The binder covers a patch of the target made of a helix near the C-terminus, the strands beside it and loop residues from both ends of the chain. The target is a small auxin up regulated protein from flowering plants (Mesangiospermae), or possibly one domain of it, and the binder is an antibody Fv.

Target sequence: MPVPDVQKGYLAVYVGKETDMKRFVIPVSYLNQSIFQELLRQAEEEYGFDHPMGGLSIPCSKDSFINLIARLNSL

Starting design: VH: EVQLVQSGAEVKKPGESLKISCKGSGYSFTSYWIGWVRQMPGEGLEWLGIINPEYSQKKYSPSFQGQVTISVDKSINTAYLHWSSLKASDTAMYFCARVLFDFGDDGYLVRTLDPWGQGTLVTVSS VL: EIQMTQSPSTLSASVGDRVTITCRASQSIVNAVAWYQQKPGKAPKLLIYKGSTLQSGVPSRFSASGSGTEFTLTISGLQPDDFATYYCQQGFSASLAFGQGTKVEIK

Backbone model:
């Protein structure tokens, strides 16, 4: 397993379905935003948090994730 | 065709107010951020700030905090830069630009400016 | 705030030359750099984004490379139309920043 190469203050997030995941790197501060927390809550209710690869995995479309991140960009 | 069209050149005196505009067309205006850039005569490009037209969230460069106001009227796809009291040192070319939000190969956020408005020359002299 | 330091300030070259412009970031910006060309009295024009991706309609004599803190723009086979000022820009943070610019003069 490669060592995470993520700058201080950022975290890796994996978005998509089990075999088609895309890696995104976002500011850790985004975790404090209510819209992001709601996304995580919905993902947990539908799929659970049991992910064998580790890290934060979100089973939503890439376009939905990108649109959400665009809303958080200024924060 | 994606365009940003800015209001015309302005000649003003110190102490006067001014609001210049940047109207977007050919794309979903509220889906992209608008940035403002200053260029003083014979000098380089300086970032002033950006605004999210959907929610009016904005962030100023620390150097310009409190000196100008960035705003938007999304009902007419228009962003504004506003001075309540102009100074001679405000003499410059002012550009608006659409901020494209994307992700690089490593998944990090990338912000690019495309297209740019044609610029608005503001001249402030006694 | 991330600072971008660009060099040289001015560059004189002949048609056909290969020219290189360098930009350094005060911290790693991965590949979140864009390059712009500006002619007098005109708005800047996007040349390259995301480090090395060429914008549509930009001639292939323009190229860029770099990652982390050091970035270069190269013009291979300089043409008369390439007389302009060039700027790098970091897009890693919401507080965008530009290099100071490089004026390319054609002899």
């Amino acid at each position: 397993m490669p060592v995470p190469d993520v700058q201080k203050g950022y975290l890796a997030v994996y978005v998509g379905k089990e075999t088609d995941m895309k890696r995104f790197v976002i500011p850790v501060s985004y975790l404090n935003q209510s819209i992001f927390q709601e996304l995580l809550r919905q993902a947990e209710e539908e799929y659970g948090f049991d992910h064998p690869m580790g890290g934060l995995s979100i089973p939503c479309s890439k376009d939905s994730f990108i649109n959400l991140i665009a809303r958080l960009n200024s924060l | 065709e994606v365009q940003l069209v800015q209001s015309g050149a302005e000649v003003k005196k110190p102490g006067e107010s001014l609001k210049i505009s940047c109207k977007g067309s050919g794309y979903s205006f509220t889906s992209y951020w608008i940035g403002w850039v200053r260029q003083m005569p014979g000098e380089g490009l300086e970032w002033l700030g950006i605004i999210n037209p959907e929610y009016s969230q904005k962030k100023y460069s620390p150097s310009f905090q409190g000196q100008v106001t960035i705003s938007v009227d999304k009902s007419i796809n228009t962003a504004y830069l506003h001075w309540s009291s102009l100074k001679a040192s405000d003499t410059a070319m002012y550009f608006c630009a659409r901020v494209l939000f994307d992700f690089g190969d490593d998944g990090y956020l990338v912000r690019t400016l495309d297209p740019w408005g044609q610029g608005t020359l503001v001249t402030v002299s006694s | 705030e991330i600072q971008m330091t660009q060099s040289p300030s001015t560059l004189s070259a002949s048609v056909g030359d290969r020219v290189t412009i360098t930009c350094r970031a005060s911290q790693s910006i991965v590949n979140a750099v864009a390059w712009y060309q500006q002619k007098p009295g005109k708005a800047p024009k996007l040349l390259i984004y995301k480090g090395s991706t060429l914008q549509s309609g930009v001639p292939s004599r323009f190229s860029a490379s770099g990652s982390g803190t050091e970035f270069t723009l190269t013009i291979s086979g300089l043409q008369p139309d390439d007389f302009a000022t060039y700027y790098c820009q970091q897009g890693f943070s919401a507080s965008l920043a530009f290099g100071q610019g490089t004026k390319v003069e054609i002899k």

All structures and outcomes here are computed, and none has been tested by experiment. Numbering runs sequentially along each chain rather than following an antibody scheme. Binder residues are marked heavy or light, and unmarked residues belong to the target. The starting design, which has no reliably modelled binding position, is the first running best.

## Step 1: heavy 52 and 109

Once heavy N52D/L109G is introduced, the predicted interaction with the target strengthens. The Fv now settles into a pose in which heavy Asp52, in CDR-H2, lies against Arg71 and forms a salt bridge with it. Heavy Gly109, in CDR-H3, only grazes Val25. Pairing opposite charges is a plausible source of the gain, but removing the leucine may also help. Both edits are carried forward.

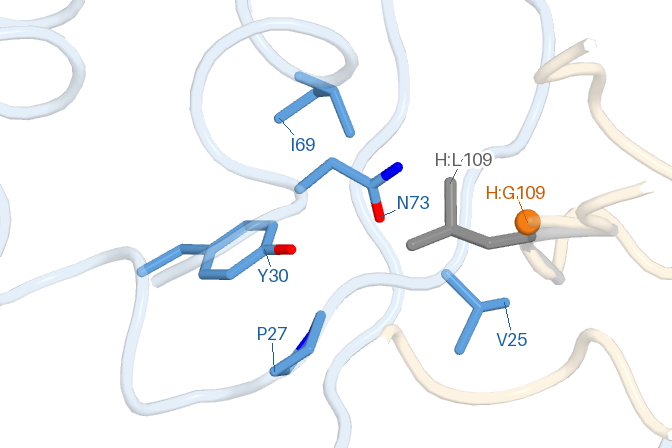
Heavy L109G near target Val25, Ile69 and Asn73, with the old side chain gray, the new one orange and target residues blue. Dashes in these pictures mark polar contacts in a single prediction; the text follows the consensus of the predictions, so the two can differ.

## Step 2: heavy 55, 101 and 109

Heavy Y55L/F101D/G109F greatly strengthens predicted binding. Heavy Phe109 takes over the helix patch of Ile69, Ala70 and Asn73 that heavy Phe101 covered, while heavy Asp101 keeps only Ala70. Heavy Leu55 rests on Arg71, as the tyrosine did.

Elsewhere, heavy Gln57 and heavy Lys59 gain hydrogen bonds to the backbones of Arg71 and Leu75, respectively, and heavy Arg111 leaves Asn73 to hydrogen bond with Ser74. The ring may cover this largely nonpolar patch better from its new position, though no edit is tested alone. All three are kept.

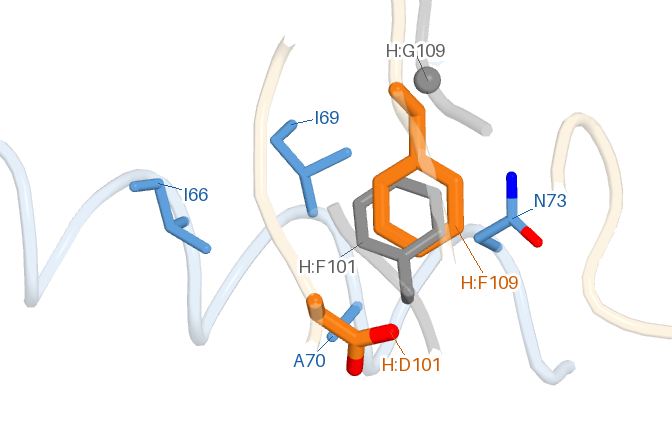
Heavy F101D/G109F beside target Ile66, Ile69, Ala70 and Asn73.

## Step 3: heavy 50 and 103

The heavy I50F/F103L variant's predicted affinity falls sharply. Heavy Phe103, in CDR-H3, bridges Phe24 on the strand and Ile66 and Ile69 on the helix, whereas leucine holds only Phe24. In CDR-H2, heavy Ile50 brushes Ser74, and phenylalanine there makes no lasting contact. Leucine probably lacks the reach to span this hydrophobic surface, although the added bulk at heavy 50 could also hurt. Neither edit is kept.

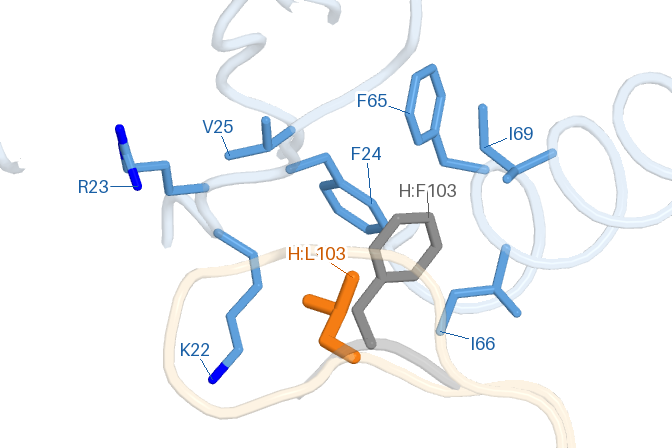
Heavy F103L facing target Phe24, Phe65, Ile66 and Ile69.

## Step 4: heavy 107 and 109

In the heavy G107S/F109G variant, the modelled bond with the target is far weaker than in the running best, and no dependable pose remains. Heavy Gly107 had hydrogen bonded to Val25, backbone to backbone, and serine may crowd that close approach. Glycine at heavy 109 allowed a pose in step 1, but heavy Phe101 then covered Ile69, Ala70 and Asn73. Now neither position offers a ring. Both edits are dropped.

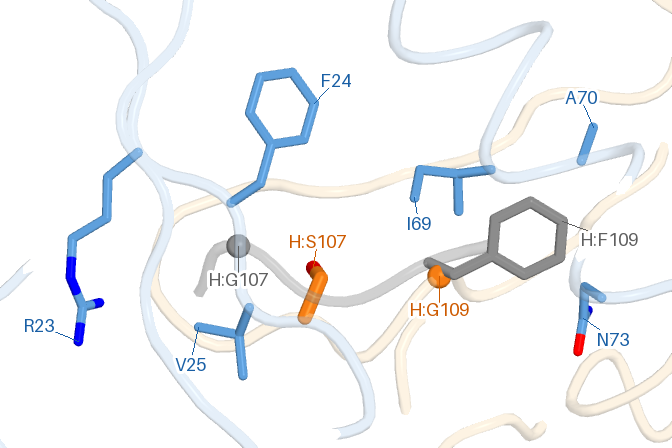
Heavy G107S/F109G with target Phe24, Val25, Ile69, Ala70 and Asn73.

## Step 5: heavy 101 and 103

Once heavy D101N/F103H is introduced, the predicted interaction weakens greatly and the pose becomes uncertain. Asparagine removes the charge of heavy Asp101, which sat against Ala70. Histidine keeps a ring at heavy 103, but a smaller, polar one that seems ill suited to Phe24, Ile66 and Ile69. That reading agrees with step 3, though again the edit has a partner. The running best stands.

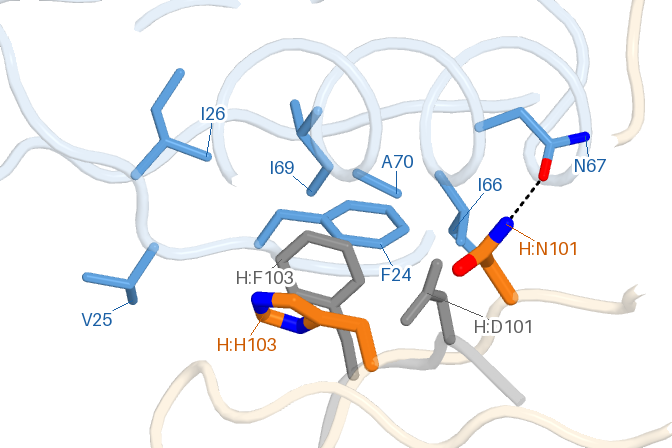
Heavy D101N/F103H near target Phe24, Ile66, Ile69 and Ala70.

## Step 6: light 33

Light V33L leaves predicted binding essentially unchanged. Neither valine nor leucine at this CDR-L1 position makes steady contact with the target, so the extra carbon adds nothing evident to the interface. The valine stays.

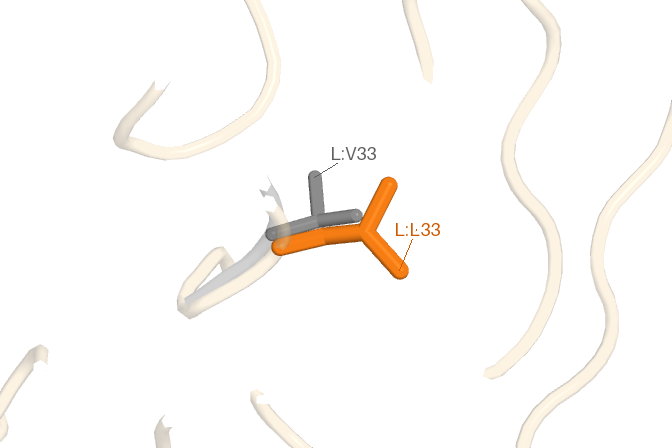
Light V33L, with no target residue close enough to be drawn.

## Step 7: heavy 107

The heavy G107R variant's computed affinity drops steeply, and the Fv can no longer be placed reliably. This edit stands alone, so the loss belongs to this position. The hydrogen bond from heavy Gly107 to Val25 requires the two backbones to lie close together. Glycine may leave the necessary room or allow a loop shape that other residues resist, and either would also fit the serine in step 4. The glycine is retained.

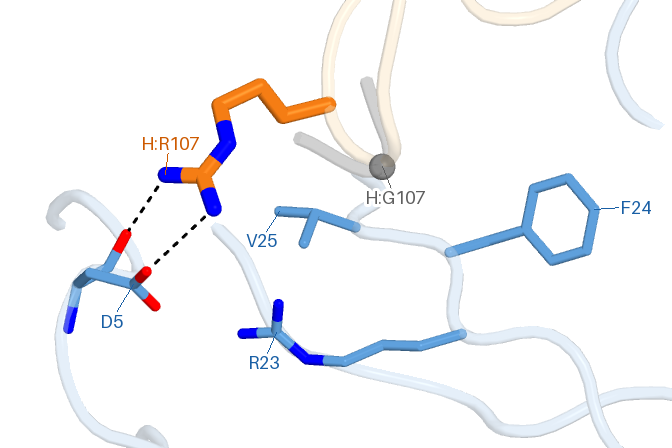
Heavy G107R beside target Asp5, Arg23, Phe24 and Val25.

## Step 8: heavy 55, light 92 and 93

With heavy L55F and light F92Y/S93N, the predicted bond is weaker than in the running best. Heavy Phe55 still lies on Arg71. In CDR-L3, light Tyr92 trades the phenylalanine's packing on Tyr10 for hydrogen bonds to Gln7 and Tyr10. Light Asn93 only skims Asn73, as the serine did, and light Ala94 loses its backbone hydrogen bond to Asn73. Polar groups must shed water to pair up, so the new bonds may not repay what is lost. None of these edits is kept.

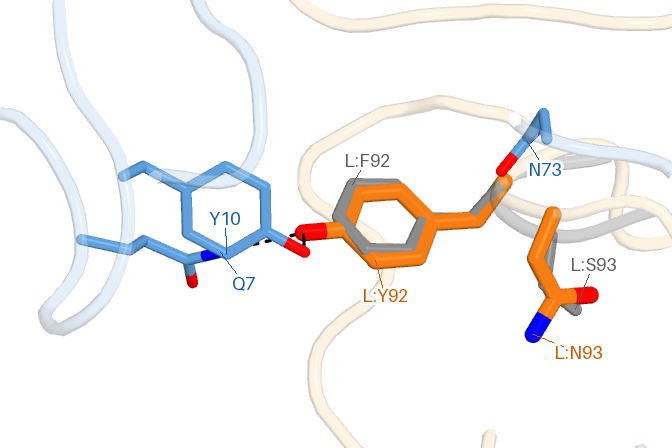
Light F92Y/S93N near target Gln7, Tyr10 and Asn73.

## Step 9: heavy 57, 102 and 108

Once heavy Q57I/D102E/Y108R is introduced, the modelled interaction weakens severely, leaving no trustworthy pose. Heavy Tyr108, in CDR-H3, had rested on Gln7, Tyr10 and Val25 and hydrogen bonded to the Gln7 backbone. A flexible, charged arginine is probably a poor substitute for that flat ring. Isoleucine also cannot reproduce the hydrogen bond from the heavy Gln57 side chain to the Arg71 backbone. Heavy Asp102 hardly met Ile66, so lengthening it is a less obvious cause. The variant is set aside.

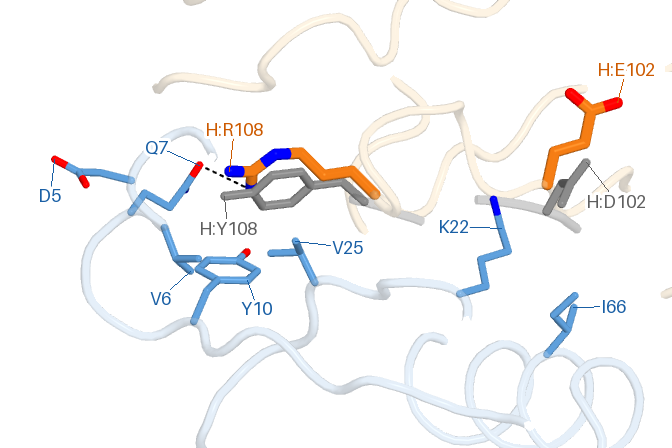
Heavy D102E/Y108R with target Gln7, Tyr10, Val25 and Ile66.

## Step 10: heavy 31 and 109

Heavy S31D/F109N greatly weakens predicted binding, and the complex has no settled arrangement. Heavy Ser31, in CDR-H1, had no consistent target contact. The likelier cause is therefore the small, polar asparagine replacing the ring over Ile69, Ala70 and Asn73, although an effect of the added charge cannot be excluded. Both edits are discarded.

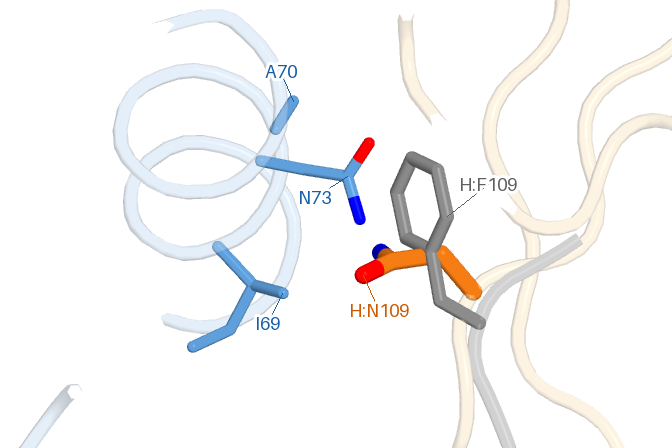
Heavy F109N laid onto the earlier design's pose, beside target Ile69, Ala70 and Asn73.

## Step 11: heavy 108 and 109, light 94

Predicted affinity decreases sharply for heavy Y108K/F109N with light A94F, and no clear pose emerges. Lysine and asparagine replace the neighboring rings that covered Tyr10 and Val25 on one side and the helix on the other. Light Ala94 had nestled against Asn73 and Ser74, with a backbone hydrogen bond to Asn73, where phenylalanine may be too bulky. Any of these changes could contribute, and none is adopted.

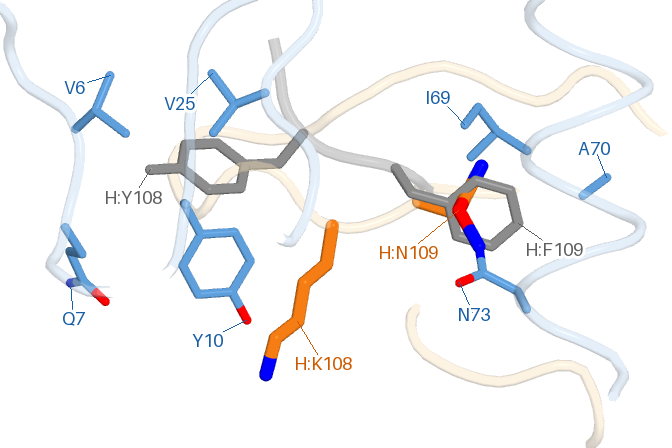
Heavy Y108K/F109N near target Gln7, Tyr10, Val25, Ile69 and Asn73.

## Step 12: heavy 59, 102 and 108

In the heavy K59R/D102P/Y108H variant, the computed bond is much weaker than in the running best, with no reliable pose. Heavy Lys59 had lain along Ser74 and hydrogen bonded to the Leu75 backbone, and arginine keeps its charge but changes its geometry. Proline at heavy 102, barely in contact before, could constrain CDR-H3. Histidine at heavy 108 may be too short to cover Tyr10 and Val25 while reaching the Gln7 backbone. The running best is unchanged.

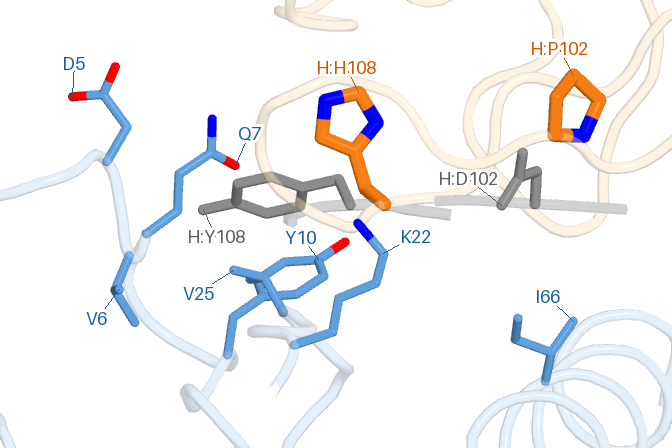
Heavy D102P/Y108H with target Gln7, Tyr10, Val25 and Ile66.

## Step 13: heavy 109 and 111

Once heavy F109H/R111Y is introduced, the predicted interaction weakens markedly and the binding position is left in doubt. Histidine brings a more polar ring to the Ile69, Ala70 and Asn73 patch. Tyrosine replaces the long, flexible heavy Arg111 that hydrogen bonded to Ser74. Both hydrophobic and polar contacts along the helix may suffer, and neither edit goes forward.

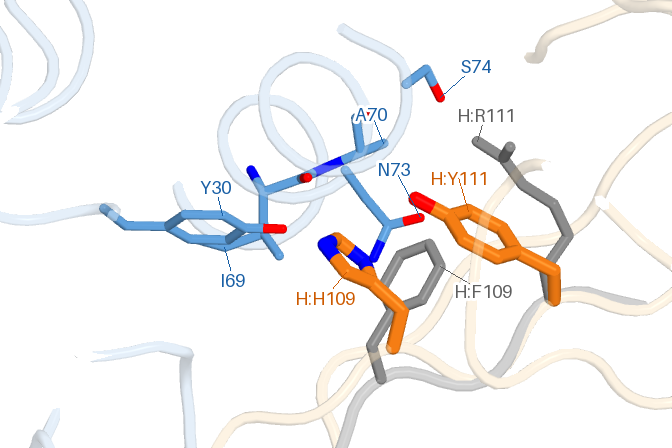
Heavy F109H/R111Y laid onto the earlier design's pose, near target Ile69, Ala70, Asn73 and Ser74.

## Step 14: heavy 104

Heavy G104I strengthens predicted binding. Neither glycine nor isoleucine at this CDR-H3 position touches the target steadily. Elsewhere, heavy Arg111 regains a hydrogen bond to Asn73, while heavy Asp101 leaves Ala70 and light Ala94 loses both its packing and its backbone hydrogen bond with Asn73. These mixed changes do not clearly explain the gain. The branched residue may restrict the loop to a favorable shape. The edit joins the running best.

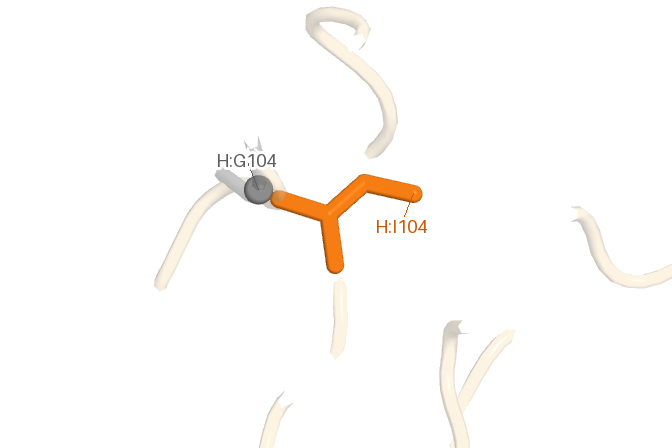
Heavy G104I, with no target residue near enough to appear.

## Step 15: heavy 58 and light 33

With heavy K58T and light V33L, predicted affinity is about the same as in the running best. Heavy 58, in CDR-H2, only brushes Ser74 as either lysine or threonine, and light 33 again has no steady contact. The positive charge at this edge of the interface appears dispensable. The edits are not carried forward.

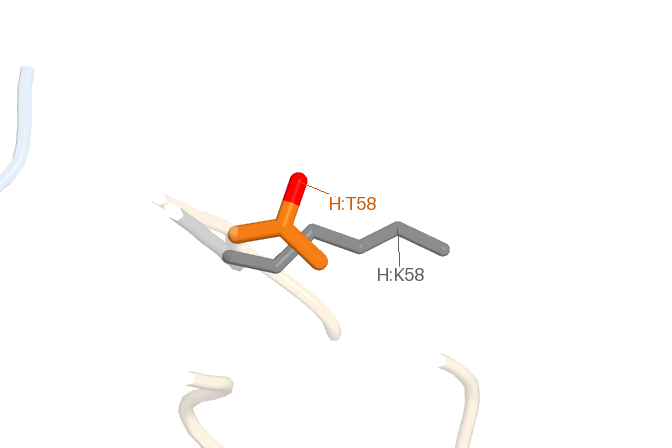
Heavy K58T, with no target residue within drawing range.

## Step 16: heavy 59 and 109

In the heavy K59R/F109W variant, the predicted bond is far weaker than in the running best, and the pose is no longer secure. Both edits preserve chemical class while adding bulk. Tryptophan may overfill the phenylalanine's place against Ile69, Ala70 and Asn73, and arginine may not fit the lysine's contacts with Ser74 and Leu75. Heavy K59R also appears in step 12, so the tryptophan cannot take the blame alone. Both are left behind.

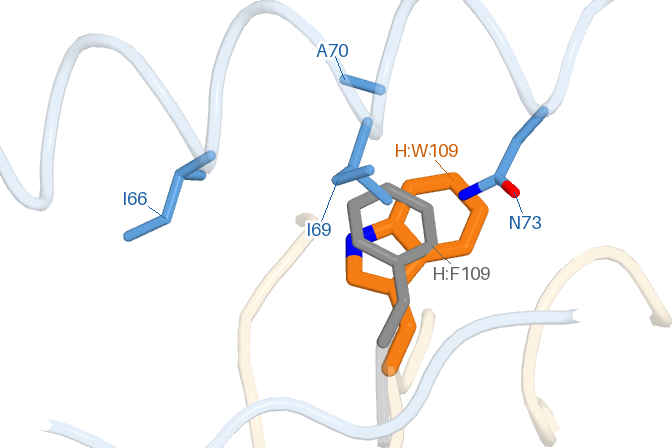
Heavy F109W facing target Ile66, Ile69, Ala70 and Asn73.

## Step 17: heavy 50 and 108, light 92

Once heavy I50L/Y108D and light F92I are introduced, the modelled interaction weakens greatly and no convincing pose is found. Heavy Tyr108 and light Phe92 both packed against Tyr10, and both rings are now gone. Aspartate also puts a short, charged side chain where tyrosine covered nonpolar Val25. Heavy Ile50 only grazed Ser74, so its replacement seems a lesser factor. The running best remains in place.

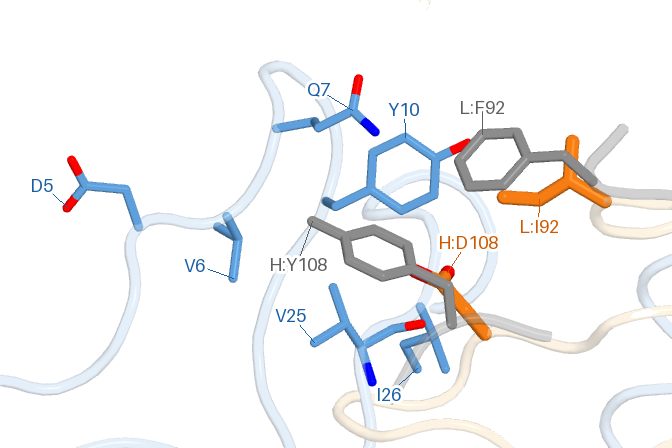
Heavy Y108D and light F92I laid onto the earlier design's pose, near target Gln7, Tyr10 and Val25.

## Step 18: heavy 108 and light 92

Heavy Y108T with light F92I greatly weakens predicted binding. A pose survives and shows what is missing. Heavy Thr108 scarcely reaches Val25 and loses the tyrosine's contacts with Gln7 and Tyr10, including the hydrogen bond. Light Ile92 leaves Tyr10 and merely brushes Asn73. These smaller, branched side chains apparently cannot replace the rings around Tyr10, though their separate shares are unknown. Neither is kept.

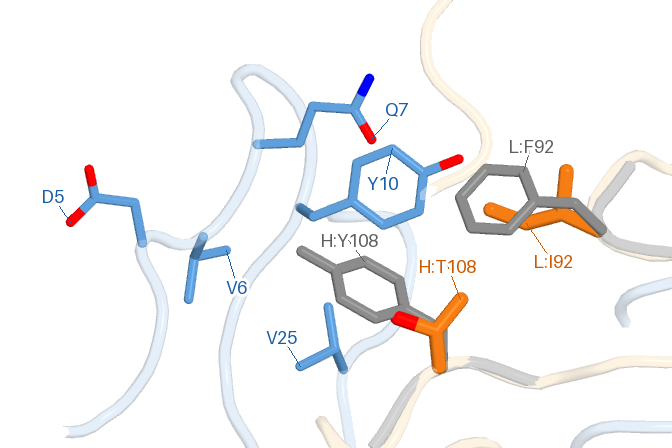
Heavy Y108T and light F92I beside target Gln7, Tyr10 and Val25.

## The resulting design

The best design is the one from step 14. It differs from the start by heavy N52D/Y55L/F101D/G104I/L109F and is predicted to bind far better, with moderate confidence in the modelled interface.

Final design: VH: EVQLVQSGAEVKKPGESLKISCKGSGYSFTSYWIGWVRQMPGEGLEWLGIIDPELSQKKYSPSFQGQVTISVDKSINTAYLHWSSLKASDTAMYFCARVLDDFIDDGYFVRTLDPWGQGTLVTVSS VL: EIQMTQSPSTLSASVGDRVTITCRASQSIVNAVAWYQQKPGKAPKLLIYKGSTLQSGVPSRFSASGSGTEFTLTISGLQPDDFATYYCQQGFSASLAFGQGTKVEIK

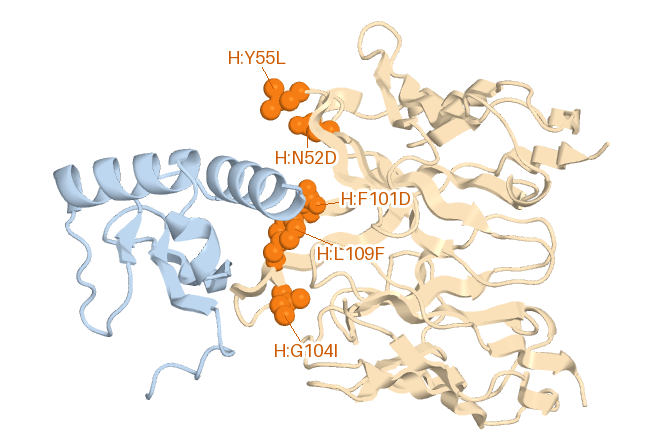
The whole final complex, with the target pale blue, the binder pale orange and side chains that differ from the start shown as orange spheres.

## What the predictions favor

The predictions favor a CDR-H3 that lays aromatic rings across both the strands and the helix. Heavy Phe103 spans Phe24, Phe65, Ile66 and Ile69, and heavy Phe109 covers Ile69, Ala70 and Asn73. Heavy Tyr108 lies on Gln7, Tyr10 and Val25 and hydrogen bonds to the Gln7 backbone, with light Phe92 also against Tyr10. Beside these rings, the backbones of heavy Asp106 and heavy Gly107 hydrogen bond to Arg23 and Val25, respectively, and glycine is the favored residue at heavy 107. Heavy Ile104 appears to help indirectly.

Toward the end of the helix, the favored contacts mix packing with hydrogen bonds. Heavy Trp33 lies on Ala70, Arg71 and Ser74, and heavy Leu55 on Arg71. Long polar side chains supply the bonds: heavy Gln57 to the Arg71 backbone, heavy Lys59 to the Leu75 backbone, and heavy Arg111 to Asn73 and Ser74. The early salt bridge from heavy Asp52 is not among the final contacts, so its lasting role is uncertain.

The models argue against a bulky residue at heavy 107, against shrinking the rings at heavy 103, 108 and 109 or swapping them for polar or charged groups, and against assuming that a larger residue of the same class will fit. Only the first warning rests on an edit tested alone. The edits tried at light 33 and heavy 58 make little predicted difference.